# Minibinder edits against a COQ10 START domain protein

The target was the coenzyme Q-binding protein COQ10 START domain-containing protein from Actinomycetota.

Target sequence: MTAILCSPRPRYASRMPVLSKTVEVTADAASIMAIVADIERYPEWNEGVKGAWVLARYDDGRPSQVRLDTAVQGIEGTYIHAVYYPGENQIQTVMQQGELFAKQEQLFSVVATGAASLLTVDMDVQVTMPVPEPMVKMLLNNVLEHLAENLKQRAEQLAAS

Starting binder: SRAVRMLLMLLLIIGVNVFEVEDPEPDLREFTRVVVENMNDEETEEFLRLVREAYRREARKAGTPAEKKIVEMLRIVIDAVKEEWREKRAREG

Co-folded model of the target and the binder:
């Protein structure tokens, strides 16, 4: 019975640890959070977003569900996210629908440090295809770096004007 | 299809690796091994066809060093798929 009981090949887990990026932004926390909350303007500054729409709002008027149409390296996607506000300087998105990812969650957090602020972006992602973990990690770190830098640049540009 | 989704993942990985990794061949060969081990023959054939189409399209327009590196990375994947698929079929009889 040995020939049909071959040893199992390793399965790649599609699950990733939380990835995090922190950058210093020369802008106040309120200004940074205003940019993050203004989801409909994402195409103006976020390279990966070509379209953004608020689909629903909480009673206080803040977005509760959004659609993002993305284009990264020519790869297009449409994603529906729920939006949460777990703290005063925190905004969280949780993917409800999309391709390529089985799970996509982001958390934006800002802490004031006097004349500047520290922006942290956390990303918790699971892909639909079994892809080696180091490659997914490299891709997602790249996405995080671009997102944090785009947001930093937008916030600093608006503060200087 | 799974082949299309895997092609999209490959293209995203290539885009990052073209600028971040000096020698991407080990990563591309590991990705290819995962593809062949986790897709059936029909899906693997479709994936190989899609990568060849991408290769030909990119090769026709490649002018910059980055574009030429993308073309070379696609060629490495094509060769690796053929090698891995041949080996898989030989193992399975």
């Amino acid at each position: 019975m040995t020939a049909i009981l071959c040893s199992p090949r390793p399965r790649y887990a599609s699950r990733m640890p939380v990835l995090s990026k922190t950058v210093e932004v020369t802008a106040d926390a309120a200004s940074i959070m205003a940019i993050v909350a203004d989801i409909e303007r994402y195409p103006e500054w976020n390279e990966g977003v070509k379209g953004a729409w608020v689909l629903a709002r909480y009673d206080d008027g803040r977005p509760s569900q959004v659609r993002l149409d993305t284009a990264v390296q020519g790869i297009e996607g449409t994603y529906i996210h729920a939006v949460y506000y777990p703290g005063e300087n925190q905004i969280q998105t949780v993917m409800q629908q999309g391709e390529l990812f089985a799970k996509q969650e982001q958390l934006f957090s800002v802490v004031a440090t006097g004349a500047a602020s520290l922006l942290t972006v956390d990303m918790d992602v699971q892909v639909t295809m079994p892809v080696p973990e180091p490659m997914v990690k490299m891709l997602l770190n790249n996405v995080l770096e671009h997102l944090a830098e785009n947001l930093k640049q937008r916030a600093e540009q608006l503060a200087a004007s | 299809s799974r082949a299309v989704r895997m092609l999209l993942m490959l293209l995203l990985i290539i885009g990052v690796n073209v600028f971040e990794v000096e020698d991407p061949e080990p990563d591309l060969r590991e990705f290819t091994r995962v593809v062949v081990e986790n897709m059936n023959d029909e899906e693997t054939e479709e994936f190989l066809r899609l990568v060849r189409e991408a290769y030909r399209r990119e090769a026709r327009k490649a002018g910059t060093p980055a574009e030429k590196k993308i073309v070379e990375m696609l060629r490495i994947v094509i060769d690796a798929v053929k090698e891995e698929w041949r080996e898989k079929r030989a193992r399975e009889g």

Every structure and binding outcome described here was predicted by computation, and none was measured.

## Arg2 to Leu

Changing binder Arg2 to Leu, in helix 1, was expected to enhance affinity greatly. Both side chains lay against target Met129, but leucine probably made a better partner for that nonpolar residue. Binder Arg5 also gained a hydrogen bond to target Thr128, while binder Met6 and Met9 reached target Val131 and Met129, respectively. Binder Val21 left target Met138. This mutant became the running best.

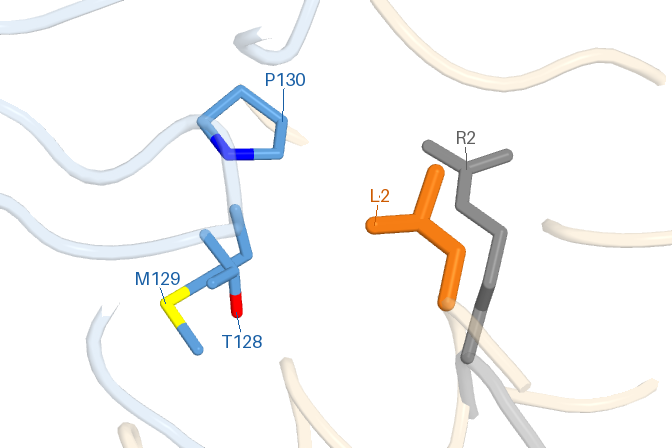
Arg2 to Leu near target Thr128, Met129 and Pro130, with the old side chain gray, the new one orange and target residues blue. Only one of the repeated predictions is pictured each time, with dashes for its possible hydrogen bonds; the description keeps to bonds found in a majority of the models.

## Leu12 to Met

Predicted affinity rose with binder Leu12 to Met, in helix 1. Methionine kept leucine's contacts with target Val72, Ile75 and Leu139 and added Gln73. Its longer, flexible chain may have fitted this mostly hydrophobic patch more closely. The edit was carried forward.

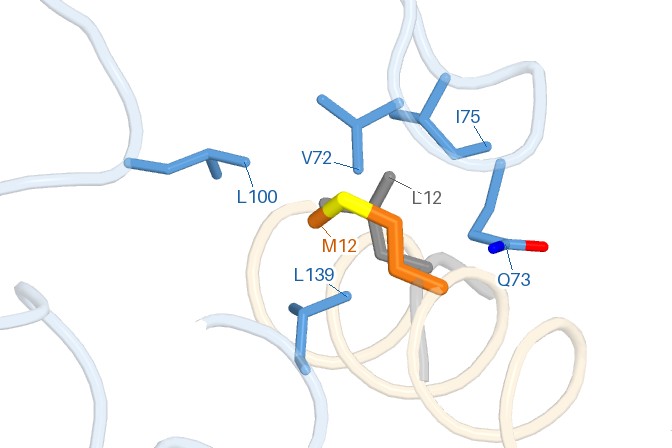
Leu12 to Met among target Val72, Gln73, Ile75, Leu100 and Leu139.

## Asn38 to Leu

Binder Asn38 to Leu, in helix 2, was expected to reduce affinity sharply. Asparagine had rested against target Pro130. The mutant could not be placed reliably on the target, leaving no new contacts to explain the loss. The running best kept Asn38.

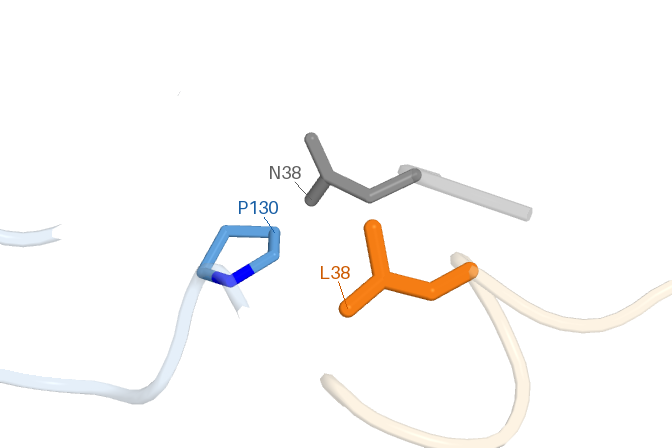
Asn38 to Leu beside target Pro130.

## Met6 to Arg

A large reduction in affinity was predicted for binder Met6 to Arg, in helix 1. Methionine had covered Met129, Pro130 and Val131 in a target loop. A charge plausibly suited this nonpolar stretch poorly, although the mutant's binding position was uncertain. The edit was dropped.

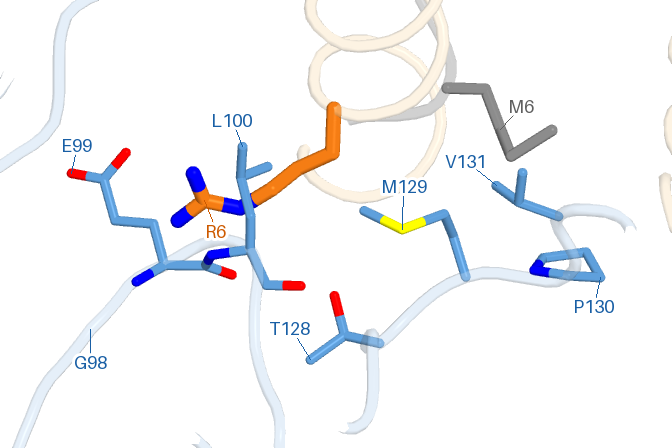
Met6 to Arg, laid onto the earlier design's pose, near target Leu100, Met129, Pro130 and Val131.

## Asn38 to Ser

Binder Asn38 to Ser was expected to reduce affinity relative to the running best. Serine still touched target Pro130. Elsewhere, binder Met9 reached target Val127, and binder Val21 replaced binder Asn17 against target Met138. These exchanges did not clearly explain the result, though serine may have covered the proline less well. Asn38 stayed.

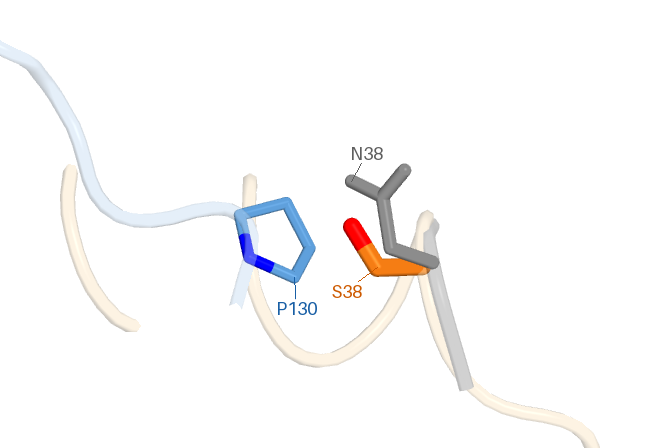
Asn38 to Ser beside target Pro130.

## Val16 to Met

Lengthening binder Val16 to Met, in helix 1, lowered predicted affinity. Valine had touched target Gln73, Met138, Leu139 and Asn142, and methionine kept all but Gln73. A compact side chain may have fitted better between the target's loop and helix. The mutant was set aside.

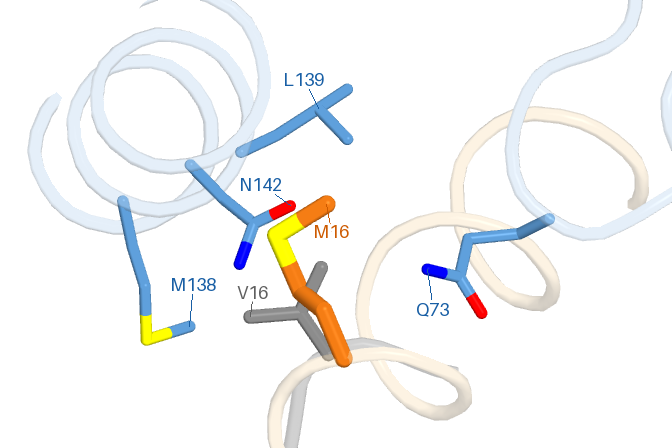
Val16 to Met among target Gln73, Met138, Leu139 and Asn142.

## Leu11 to Ser

Binder Leu11 to Ser, in helix 1, was expected to reduce affinity greatly. Leucine had leaned on target Ile75, which serine only grazed, and the binder shifted. Binder Arg5, Met6 and Met12 lost target Leu100, Pro130 and Gln73, respectively, while binder Met9 and Ile13 made new contacts along the target helix bearing Met135 and Met138. The hydrophobic contact with Ile75 probably helped hold the binder in position. Leu11 was retained.

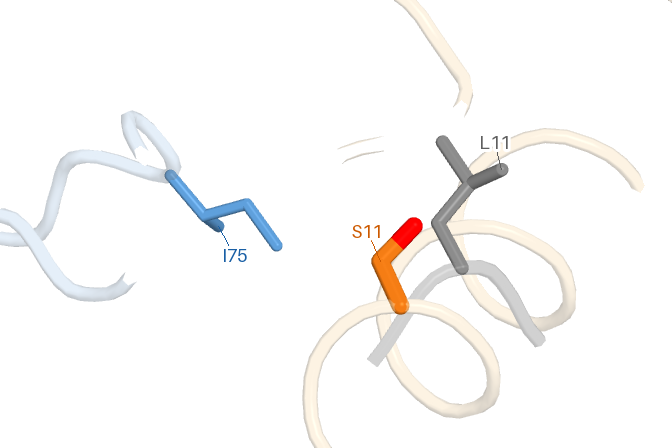
Leu11 to Ser next to target Ile75.

## Met12 to Arg

Expected affinity fell steeply with binder Met12 to Arg. Arginine stayed against target Gln73 and hydrogen-bonded to its backbone, but gave up Val72, Ile75 and Leu139. The binder moved, and its Arg5 traded target Thr128 and Met129 for a salt bridge with Glu99. The new polar bonds apparently could not make up for the lost hydrophobic packing. The running best kept Met12.

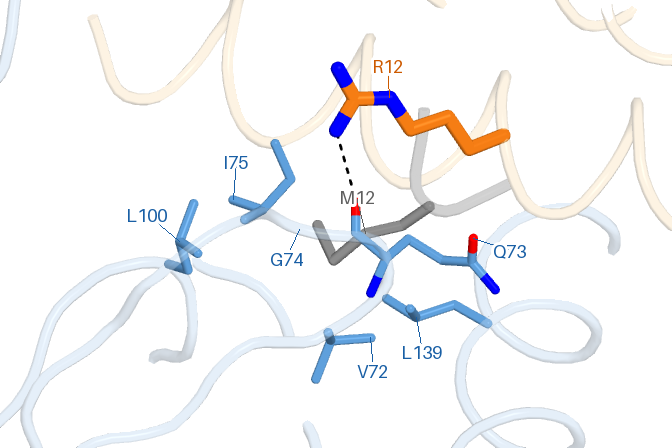
Met12 to Arg among target Val72, Gln73, Ile75 and Leu139.

## Met6 to Asn

Binder Met6 to Asn was expected to reduce affinity by a wide margin. No dependable bound arrangement emerged for this mutant. Asparagine is neutral, but it was probably too short and polar to replace methionine over target Met129, Pro130 and Val131. The edit was not kept.

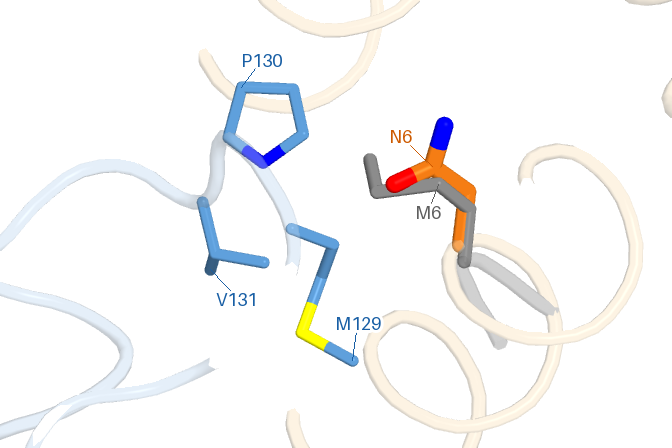
Met6 to Asn, laid onto the earlier design's pose, with target Met129, Pro130 and Val131.

## Leu8 to Lys and Phe19 to Lys

Together, binder Leu8 to Lys and Phe19 to Lys, both in helix 1, were expected to enhance affinity. Lys8 preserved leucine's contact with target Ile75, added Leu100 and formed a salt bridge with Glu99. Lysine can suit such a border because its hydrocarbon stem covers nonpolar surface while its tip pairs with an acid. Binder Phe19 had made no consistent target contact, and Lys19 only brushed target Gln73. Neither edit was tried alone, so the gain could not be assigned to either. Both entered the running best.

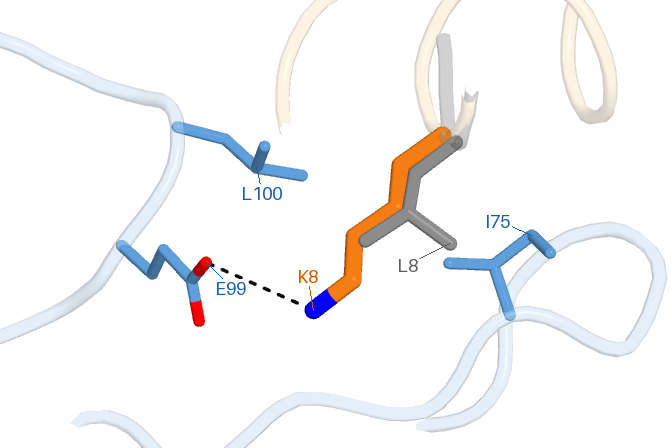
Leu8 to Lys with target Ile75, Glu99 and Leu100.

## Gly15 to His

Reduced affinity was predicted for binder Gly15 to His, in helix 1. Glycine had scarcely reached target Gln73, whereas histidine lay against it, and binder Arg5 gained contact with target Glu99. The added contacts did not account for the decline, though the ring may have crowded the target loop. Gly15 remained.

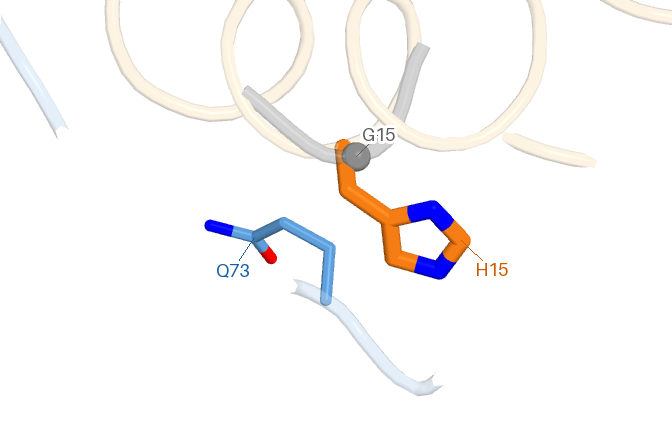
Gly15 to His beside target Gln73.

## Val35 to Ala

Trimming binder Val35 to Ala, in helix 2, was expected to enhance affinity. Valine had had no lasting contact with the target, and alanine only skimmed target Pro130, so the contacts explained little. Alanine favors helices more than valine does and may have steadied this part of the binder. This mutant became the running best.

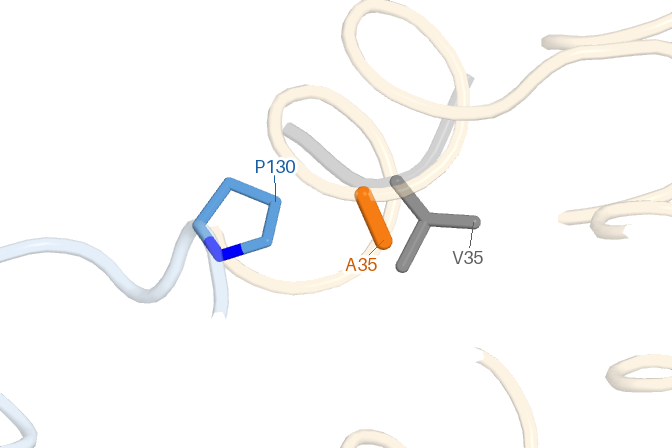
Val35 to Ala near target Pro130.

## Val16 to Leu

Binder Val16 to Leu reduced predicted affinity. In the running best, valine touched target Gln73, Met138 and Asn142. Leucine kept these and added Leu139, yet fared worse, as methionine had. This suggested that the site preferred a smaller side chain. Val16 was kept.

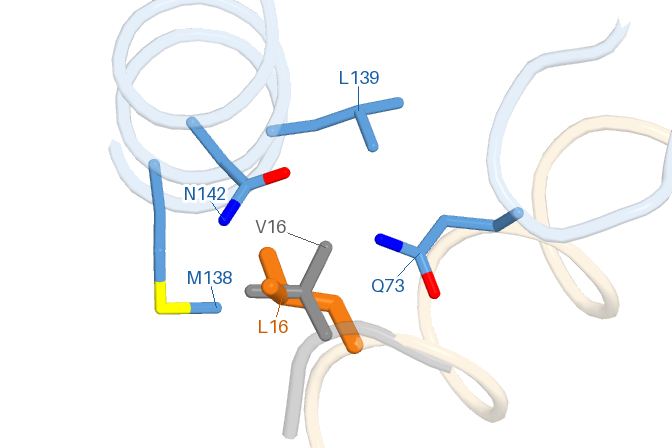
Val16 to Leu among target Gln73, Met138, Leu139 and Asn142.

## Met6 to Arg in the updated binder

With Lys8, Lys19 and Ala35 now in the binder, its Met6 to Arg edit was again expected to reduce affinity greatly. This time arginine was modelled against target Met129, with a hydrogen bond to the backbone of Pro130, but methionine's packing with Pro130 and Val131 was gone. Binder Met9 and Asn17 lost target Leu139 and Met138, respectively, and binder Glu20 lost its hydrogen bond to target Asn142. The loop again seemed to need nonpolar cover, and Met6 stayed.

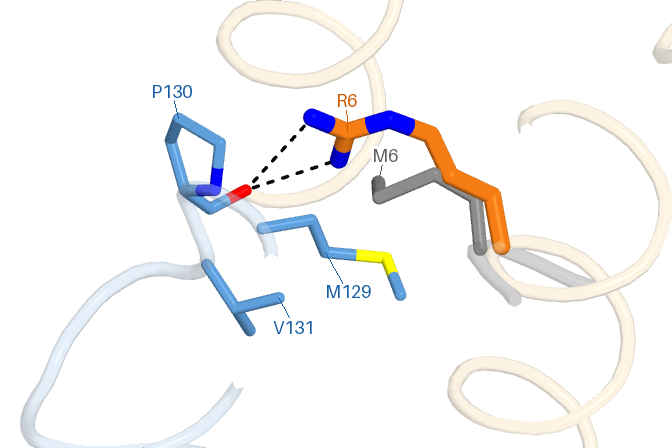
Met6 to Arg with target Met129, Pro130 and Val131.

## Ile13 to Tyr

Binder Ile13 to Tyr, in helix 1, was expected to reduce affinity. Tyrosine kept isoleucine's contact with target Met138 and added Met135, while binder Phe31 reached target Pro132. However, binder Asn17, Glu20 and Asp27 lost target Met138, Asn142 and Met135, respectively. The bulky ring may have gained its contact at its neighbors' expense. The running best was unchanged.

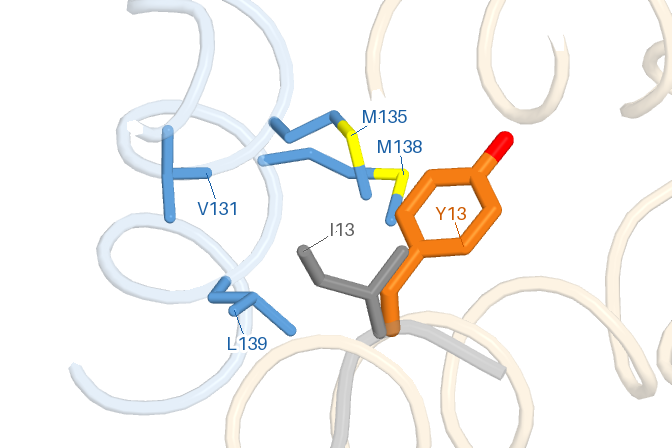
Ile13 to Tyr among target Val131, Met135, Met138 and Leu139.

## The combined edits

The best design overall carried Arg2 to Leu, Leu8 to Lys, Leu12 to Met, Phe19 to Lys and Val35 to Ala. Together they were expected to enhance affinity greatly over the start, and the interface was predicted with confidence.

Final binder: SLAVRMLKMLLMIIGVNVKEVEDPEPDLREFTRVAVENMNDEETEEFLRLVREAYRREARKAGTPAEKKIVEMLRIVIDAVKEEWREKRAREG

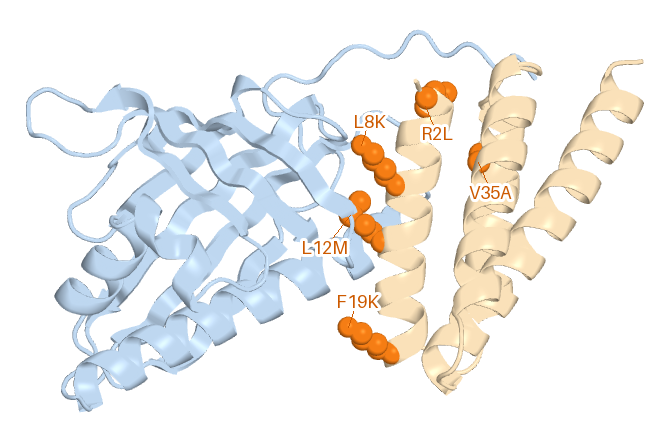
The final complex, with the target pale blue, the binder pale orange and side chains that differ from the start as orange spheres.

## What the target wants from a binder

The predictions favored a largely hydrophobic face on binder helix 1. Its Leu2, Met6 and Met9 covered the target loop from Met129 to Val131, its Leu11 met target Ile75, and its Met12 spanned target Val72, Gln73, Ile75 and Leu139. Near target Gln73 and Met138, binder Ile13, Gly15 and Val16 fared better than the larger replacements tried.

Polar side chains had specific partners around this core: binder Arg5 hydrogen-bonded to target Thr128, and binder Glu20 to target Asn142. Binder Lys8, favored in combination with Lys19, paired with target Glu99. On binder helix 2, Asp27, Glu30, Phe31 and Val34 lay along the target from Pro130 to Met135. That helix did better with alanine than valine at position 35, and with asparagine than serine or leucine at 38.

The predictions argued most strongly against the polar or charged replacements tried at binder positions 6, 11 and 12, and against leucine at 38. Extra bulk at 13, 15 and 16 was also disfavored, even where it added contacts.